User: A lone arginine stands among the many glutamates of a mostly helical site on speckle-type POZ protein B-like, from Uloborus diversus. What makes an antibody Fv suit this site?

Target, possibly one domain of the protein: MFVSNLKENQENVVDLIDMDSTVAKAMLLYIYTREVDALSPEKTLELYVAADRYMLTELKEECRQYLSENMSSENVGEVFEIAELHSDDVLLKAAKNFFARNVKSILESEAWKEYSAQKPSPSVELLSYAIASNDLFCLK

Starting antibody: VH: EVQLVESGGGLVQPGGSLRLSCAASGFDIYFYGMHWVRQATGKGLEWVSGIDYFGDKYYPDSVKGRFTISRENAKNSLYLQMNSLRAGDTAVYYCARSPRFLSRSNRGMAVWGQGTTVTVSS VL: DIQMTQSPSTLSASVGDRVTITCRASQSIGKALAWYQQKPGKAPKLLIYKASNLESGVPSRFSGSGSGTEFTLTISSLQPDDFATYYCKQSLIGNTFGQGTKVEIK

Modelled complex:
């Protein structure tokens, strides 16, 4: 029972050896202790994806909450796409609202220029949302 | 430890088809961008396909409509289906891994296989 | 597609020489550029990513610079192991390699 769970977790650890060491350690910490380490937004996004991959639902929800509060021009496009891929309505709305509130600075960033060249369809979707949201704000 | 091993190359006539495979070990391809790059004898490198974490597939004009990239996460394997082959497709085909999906983590293609040879000849 | 043009196509140099290879993009690619080294019969080896970042295990005599449309790979003091073909690659829209620069012993 307990020994069987430890063996299973050790086999999952072997599968995780090639992932980023900080993310792997955070996942291992959660598996053995149910505690979630503080990570950078970039590492938390990796942990979100890993948690989904390995069906760690509570860990995924912790990562979702953190990401919703810790976005930047560096990651907003990827967070948007990940939220769409995973049907995460909470995270999706957080990404759209963050983009709309920060549209001018995001559009001027090097990270967004690179992202939008690579991913034109999500970029248009985010821009359309921002235009609609800012027009409504201006009418107030 | 991290390895990519290509297979499925061979001799094929113009207009024929061939399916290349790339077996990954030491990592889970689910998390990474994966690519095919070819090189004709005495020529430069040419990127011919990519697939990202989101499942989006990318092709240059030279192979678009003829080549299809795919992956099978359960087998940790990448594939290239090549149809309507031409003499100009004769090359060594490399499988390569790019960094994970994160922004600003584009560190180029740091992991490469040793290649498999495709010869298109009548 | 974004075109990448390398110069020179071939370069003859001696051990100890400073070698400079230039790569030009047909439109701005920011810093989405990598440099690769390839020896005959071998897979390419990543040297530089994001225009100027040295990949782990690559000797410090290699350096990269540039942004936008013009990029440079420099080998500060050429070593016998450095005689190879060098490729730049853009990664902004798809991937495009330059035609390569062969560095030969003189």
């Amino acid at each position: 029972m307990f020994v069987s769970n430890l063996k299973e977790n050790q086999e999952n650890v072997v599968d995780l050896i090639d992932m980023d060491s900080t993310v792997a350690k955070a996942m291992l910490l959660y598996i053995y202790t149910r505690e979630v380490d503080a990570l950078s937004p970039e590492k938390t996004l990796e942990l979100y994806v890993a948690a989904d991959r390995y069906m760690l639902t509570e860990l995924k929800e912790e990562c979702r909450q953190y990401l919703s509060e810790n976005m930047s021009s560096e990651n907003v496009g990827e967070v948007f796409e990940i939220a769409e891929l995973h049907s995460d309505d909470v995270l999706l709305k957080a990404a759209k609202n963050f983009f709309a509130r920060n549209v001018k600075s995001i559009l001027e960033s090097e990270a967004w220029k690179e992202y939008s060249a690579q991913k034109p369809s999500p970029s248009v979707e985010l821009l359309s949302y921002a235009i609609a949201s800012n027009d409504l704000f201006c009418l107030k | 430890e991290v390895q990519l091993v290509e297979s499925g190359g061979g001799l094929v006539q113009p207009g024929g088809s061939l399916r290349l495979s790339c077996a990954a070990s030491g990592f889970d391809i689910y998390f990474y961008g994966m690519h095919w790059v070819r090189q004709a004898t005495g020529k430069g490198l040419e990127w011919v396909s990519g697939i990202d974490y989101f499942g989006d597939k990318y092709y240059p004009d030279s192979v678009k409509g003829r080549f299809t990239i795919s992956r099978e996460n359960a087998k940790n394997s990448l594939y290239l289906q090549m149809n309507s082959l031409r003499a100009g497709d004769t090359a060594v085909y490399y499988c390569a891994r790019s960094p994970r999906f994160l922004s600003r983590s584009n560190r180029g293609m740091a992991v490469w296989g040793q290649g498999t040879t495709v010869t298109v000849s009548s | 597609d974004i075109q990448m043009t390398q110069s020179p196509s071939t370069l003859s140099a001696s051990v100890g020489d400073r070698v400079t290879i230039t790569c030009r993009a047909s439109q701005s690619i920011g810093k989405a550029l990598a440099w690769y080294q390839q020896k005959p019969g071998k897979a390419p080896k990543l040297l530089i990513y994001k225009a100027s970042n040295l990949e782990s295990g690559v000797p410090s005599r290699f350096s990269g610079s540039g942004s936008g449309t013009e990029f440079t790979l420099t080998i500060s003091s050429l070593q016998p192991d450095d005689f190879a073909t060098y490729y730049c690659k853009q990664s902004l829209i798809g991937n495009t390699f330059g035609q390569g620069t062969k560095v030969e012993i003189k």

Advisor: Every structure and outcome here is a computed prediction, and none comes from an assay. Antibody residues are marked heavy or light and numbered sequentially along each chain, not by an antibody scheme; unmarked residues are the target's.

That arginine, Arg53, pairs with heavy Asp28. Nearby, heavy Phe31, Tyr53 and Phe54 cover a largely hydrophobic surface that includes Val49, Ile82 and Leu85.

User: Does tyrosine in place of light Gly30 improve binding, or is it a liability?

Advisor: It improves predicted binding. The glycine, in CDR-L1, has no lasting contact, whereas tyrosine lies against Lys113 and Glu114, probably using the carbon stretches of their side chains. This variant becomes the parent sequence, the one that further substitutions build on.

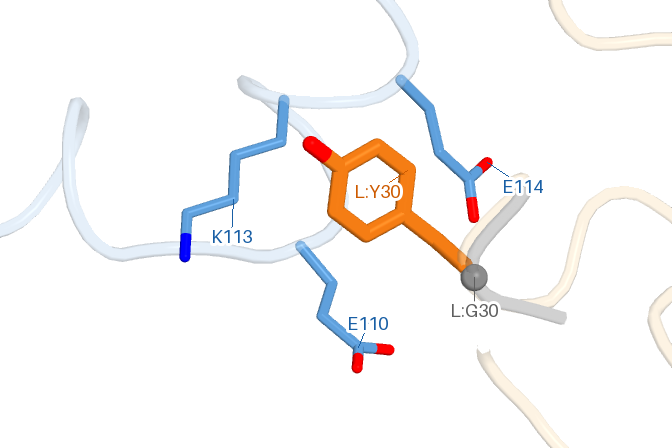
Tyrosine in place of light Gly30, near Glu110, Lys113 and Glu114, with the old residue gray, the new orange and the target's blue. These views use one predicted model apiece and draw its polar contacts as dashes; the description keeps to bonds found in a majority of the models.

User: Could aspartate in place of heavy Ser103, lysine in place of heavy Arg104 and isoleucine in place of light Ser91 cost the binder some grip?

Advisor: Yes, the modelled grip loosens sharply, and the parent sequence stays. In CDR-H3, the lysine turns packing against Glu78 into a salt bridge, while the aspartate finds no partner. The isoleucine only grazes Gln118, as serine does. Lost bonds to Lys119 and Asp18 elsewhere may outweigh the new bridge.

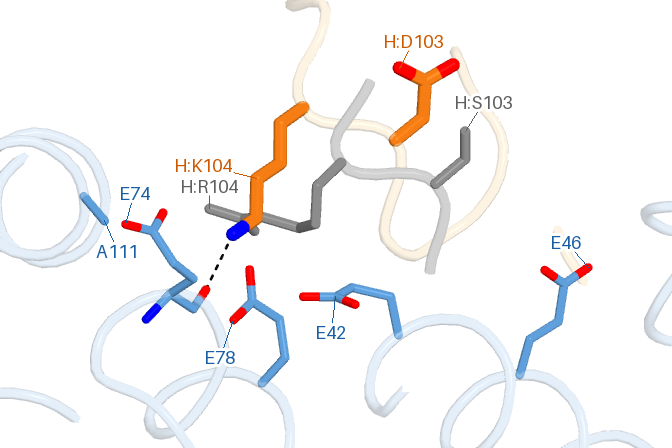
Lysine in place of heavy Arg104 and aspartate in place of heavy Ser103, with Glu42, Glu74 and Glu78.

User: True or false: with serine in place of heavy Phe27, valine in place of heavy Leu102 and lysine in place of light Leu92, the antibody no longer binds as well as the parent sequence.

Advisor: True, it is predicted to bind far less well, so none is kept. Serine hydrogen-bonds to Asp18 and valine still meets Leu45 and Glu46, but both are smaller than what they replace. Lysine trades packing against Glu114 and Ala117 for a backbone hydrogen bond to Gln118. Reduced nonpolar coverage is a plausible shared cost.

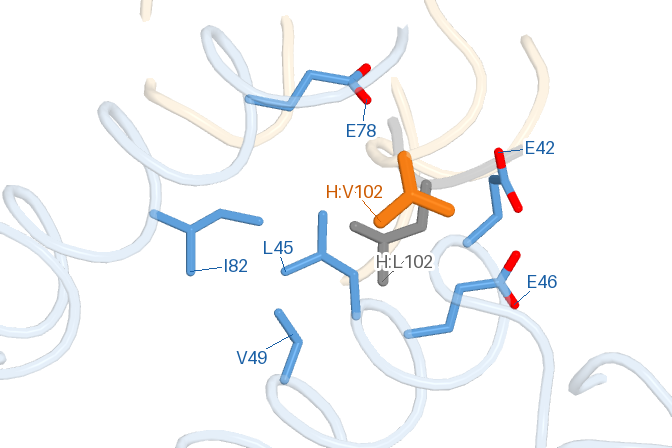
Valine in place of heavy Leu102, with Leu45, Glu46, Val49 and Ile82.

User: Does aspartate in place of heavy Phe54 reduce affinity?

Advisor: Yes, computed affinity decreases, and phenylalanine stays. Its ring, in CDR-H2, rests on Glu81, Ile82 and Leu85. Aspartate retains Leu85 and pairs with Lys119, but leaves Ile82 and puts negative charge beside Glu81, probably a poor exchange.

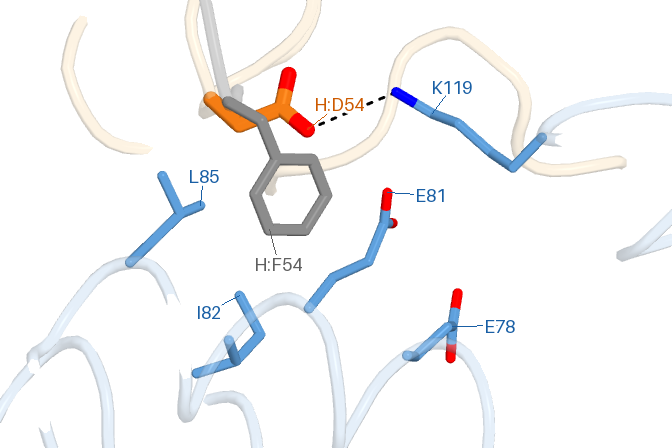
Aspartate in place of heavy Phe54, with Glu81, Ile82, Leu85 and Lys119.

User: Does binding stay intact with tyrosine in place of heavy Phe27, asparagine in place of heavy Arg104 and arginine in place of heavy Ser105?

Advisor: Yes, and it is predicted to improve, so all three enter the parent sequence. Tyrosine preserves the packing against Asp18, and asparagine largely withdraws from Glu78. Where serine has no stable contact, arginine pairs with Glu78 and leans on Tyr115 and Gln118. That looks useful, though this trial cannot apportion credit.

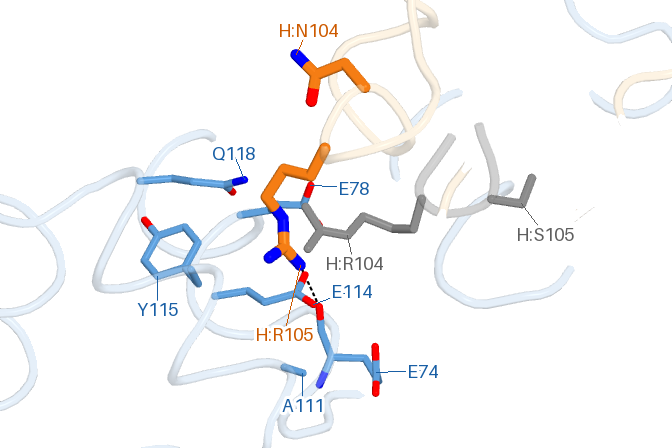
Asparagine in place of heavy Arg104 and arginine in place of heavy Ser105, with Glu78, Tyr115 and Gln118, the old binder overlaid on the new pose.

User: Do tryptophan in place of heavy Tyr32, arginine in place of heavy Leu102 and isoleucine in place of light Leu92 improve binding, or are they a liability?

Advisor: They are a large predicted liability and are dropped. Tryptophan engages Asp18 more closely, and isoleucine adds packing against Gln118. Arginine abandons the leucine's place on Leu45 and Glu46 for Glu78, Glu114 and Tyr115. Vacating that place may cost more than the new contacts repay.

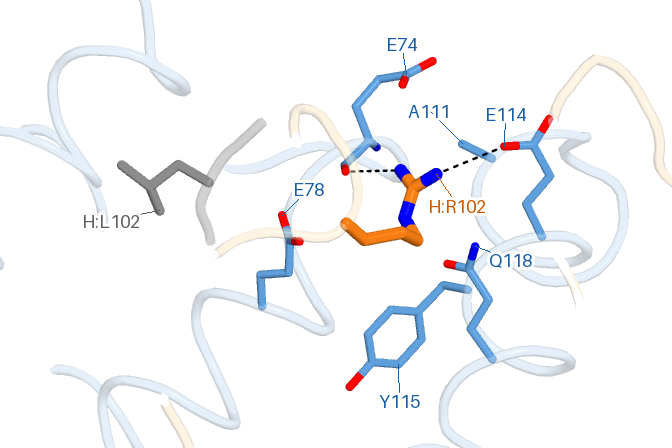
Arginine in place of heavy Leu102, with Glu78, Glu114 and Tyr115, the old binder overlaid on the new pose.

User: Could methionine in place of heavy Phe101 cost some grip?

Advisor: No, the modelled grip tightens, and methionine joins the parent sequence. The phenylalanine, though well packed in the starting design, has no consistent contact by this stage. Methionine reaches Met19 and Glu46, perhaps because a flexible chain fits where a rigid ring struggles.

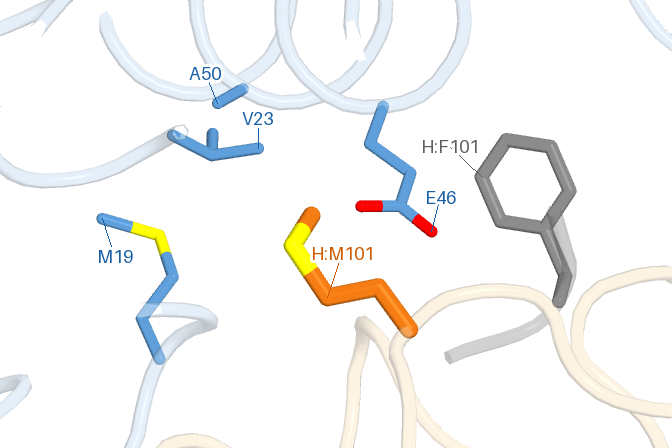
Methionine in place of heavy Phe101, with Met19, Val23 and Glu46, the old binder overlaid on the new pose.

User: True or false: with leucine in place of heavy Pro99, tyrosine in place of heavy Arg100 and leucine in place of light Ala32, binding falls below that of the parent sequence.

Advisor: False; predicted binding is better, and all three carry forward. Light Leu32 settles against Glu114, which alanine only brushes. Heavy Tyr100 gives up salt bridges to Asp20, Glu42 and Glu46, but removes a positive charge beside Lys43. Heavy position 99 stays off the target. Added packing, relieved repulsion or a reshaped loop could each contribute.

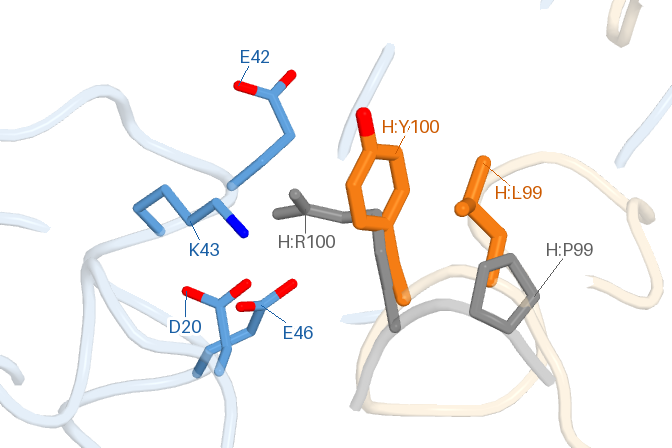
Tyrosine in place of heavy Arg100 and leucine in place of heavy Pro99, with Asp20, Glu42, Lys43 and Glu46.

User: Do tyrosine in place of heavy Gly26, aspartate in place of heavy Tyr53 and glycine in place of heavy Asn104 reduce affinity?

Advisor: Yes, computed affinity falls steeply, so the parent sequence stands. The pose shifts, and heavy Tyr26 merely skims the target. Aspartate loses the tyrosine's packing against Val49, Ile82 and Leu85 and its hydrogen bond to His86, while glycine loses Glu78 and Glu81. Either loss could matter.

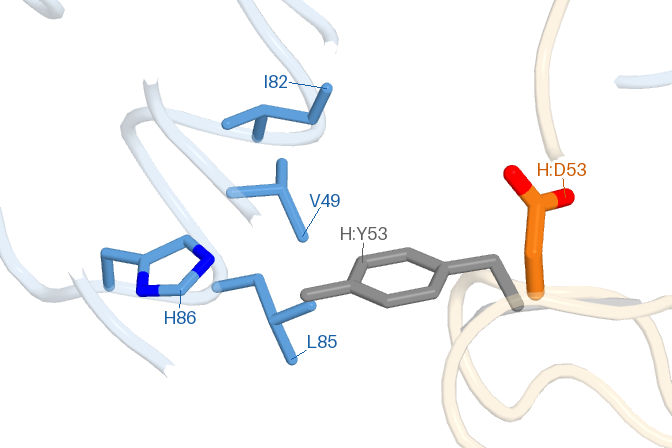
Aspartate in place of heavy Tyr53, with Val49, Ile82, Leu85 and His86.

User: Does binding survive tyrosine in place of heavy Met101 intact?

Advisor: No, it is predicted to weaken, and methionine remains. Tyrosine touches Glu46 and hydrogen-bonds to its backbone, but forfeits methionine's contacts with Asp20 and Val23. As with phenylalanine, a ring seems to fit less well.

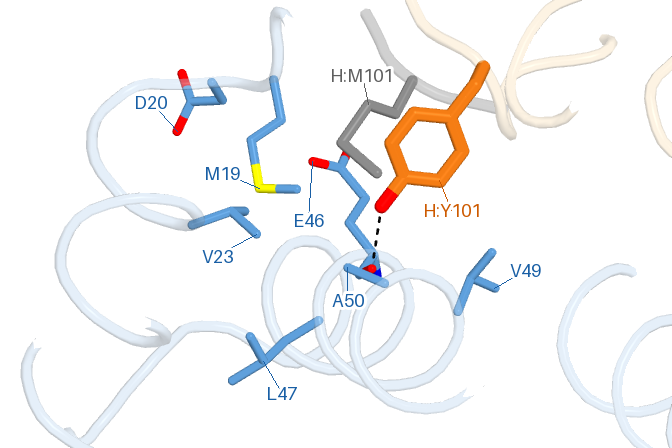
Tyrosine in place of heavy Met101, with Asp20, Val23 and Glu46.

User: Does glutamate in place of heavy Gly26 improve binding, or is it a liability?

Advisor: Neither; it is about neutral in the predictions and is not adopted. Glycine only brushes Asp18 and glutamate holds on to nothing, suggesting that this CDR-H1 position is peripheral.

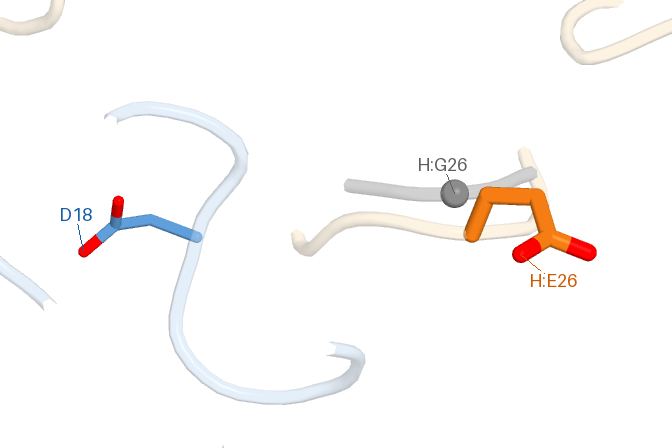
Glutamate in place of heavy Gly26, with Asp18.

User: Could arginine in place of heavy Phe31, proline in place of heavy Asn104 and glutamine in place of light Leu92 cost some grip?

Advisor: Yes, the predicted grip loosens greatly, and none is kept. The variant cannot be placed reliably, so its contacts are unknown. In the parent sequence, the phenylalanine nestles among Met19, Val49, Ala50, Arg53 and Tyr54, the asparagine bonds to Glu81, and the leucine covers Glu114 and Ala117. Disrupting any of these might explain the drop.

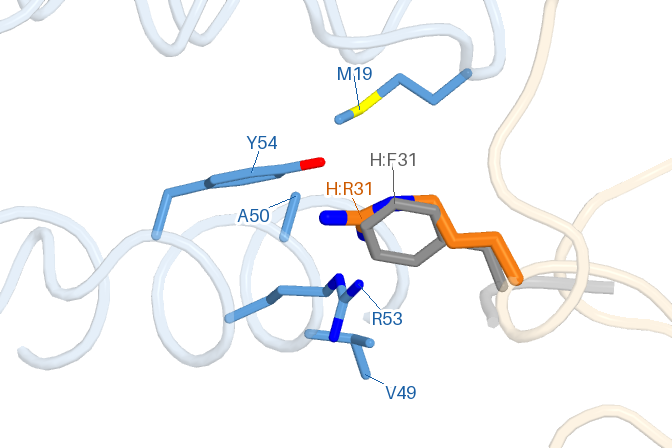
Arginine in place of heavy Phe31, with Val49, Arg53 and Tyr54, the variant overlaid on the earlier pose.

User: True or false: with histidine in place of heavy Asp28, asparagine in place of light Tyr30 and histidine in place of light Leu32, the antibody no longer binds as well.

Advisor: True, it is expected to bind less well, so the parent sequence holds. The salt bridge to Arg53 becomes a hydrogen bond, and asparagine loses the tyrosine's spread across Glu110, Lys113 and Glu114. Light His32 adds a hydrogen bond to Glu114, apparently too little to compensate.

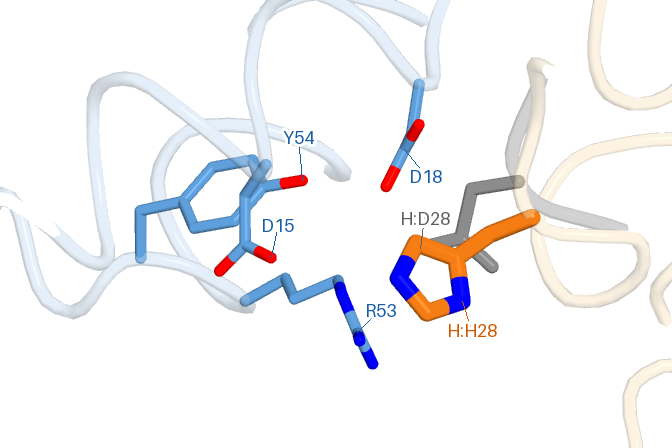
Histidine in place of heavy Asp28, with Asp18 and Arg53.

User: Do valine in place of heavy Phe54, aspartate in place of light Ser91 and valine in place of light Ile93 reduce affinity?

Advisor: No, computed affinity seems steady, and the parent sequence is unchanged. Heavy Val54 keeps only Leu85 of the ring's partners, light Asp91 still just grazes Gln118, and light Val93 sits more snugly on Ala117. A smaller nonpolar residue may suffice at heavy position 54, unless the other substitutions mask a loss.

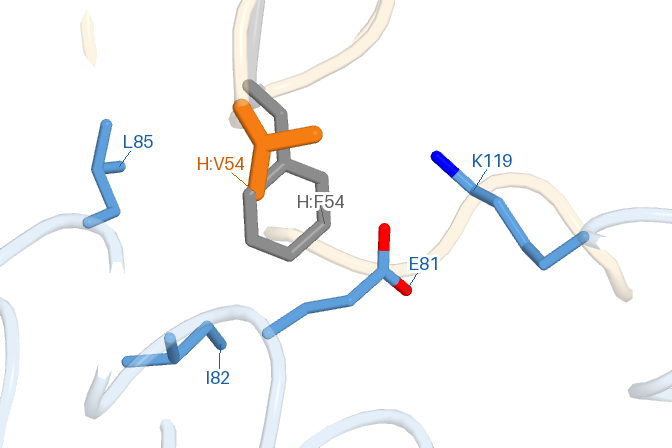
Valine in place of heavy Phe54, with Glu81, Ile82 and Leu85.

User: Which design is best overall, and what does this target want?

Advisor: The design from the eighth trial is best, with predicted binding far better than at the start: VH: EVQLVESGGGLVQPGGSLRLSCAASGYDIYFYGMHWVRQATGKGLEWVSGIDYFGDKYYPDSVKGRFTISRENAKNSLYLQMNSLRAGDTAVYYCARSLYMLSNRNRGMAVWGQGTTVTVSS VL: DIQMTQSPSTLSASVGDRVTITCRASQSIYKLLAWYQQKPGKAPKLLIYKASNLESGVPSRFSGSGSGTEFTLTISSLQPDDFATYYCKQSLIGNTFGQGTKVEIK

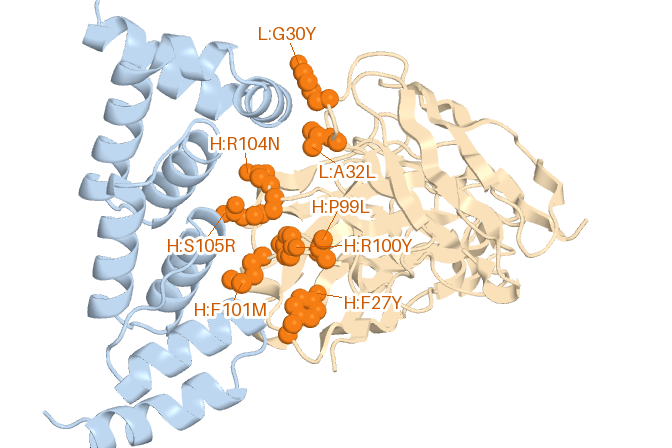
The final complex, with the target pale blue, the binder pale orange and side chains that differ from the start as orange spheres.

The predictions favor a nonpolar core: aromatic heavy Phe31 and Tyr53 around Val49, a hydrophobic residue at heavy position 54, flexible heavy Met101 by Val23, and heavy Leu102 on Leu45. Light Tyr30, Leu32 and Leu92 extend the packing around Glu114.

Polar partners surround that core. Heavy Asp28 pairs with Arg53, heavy Asp52 and Asp56 pair with Lys119, and heavy Asn104 bonds to Glu81. Heavy Arg105 ends up paired with Glu46 instead of Glu78, so its partner is less certain.

The predictions disfavor aspartate at heavy position 54 and rings at heavy position 101. More tentatively, since those substitutions come in groups, they disfavor charge at heavy positions 31, 53 and 102, and trading broad packing for an extra polar bond.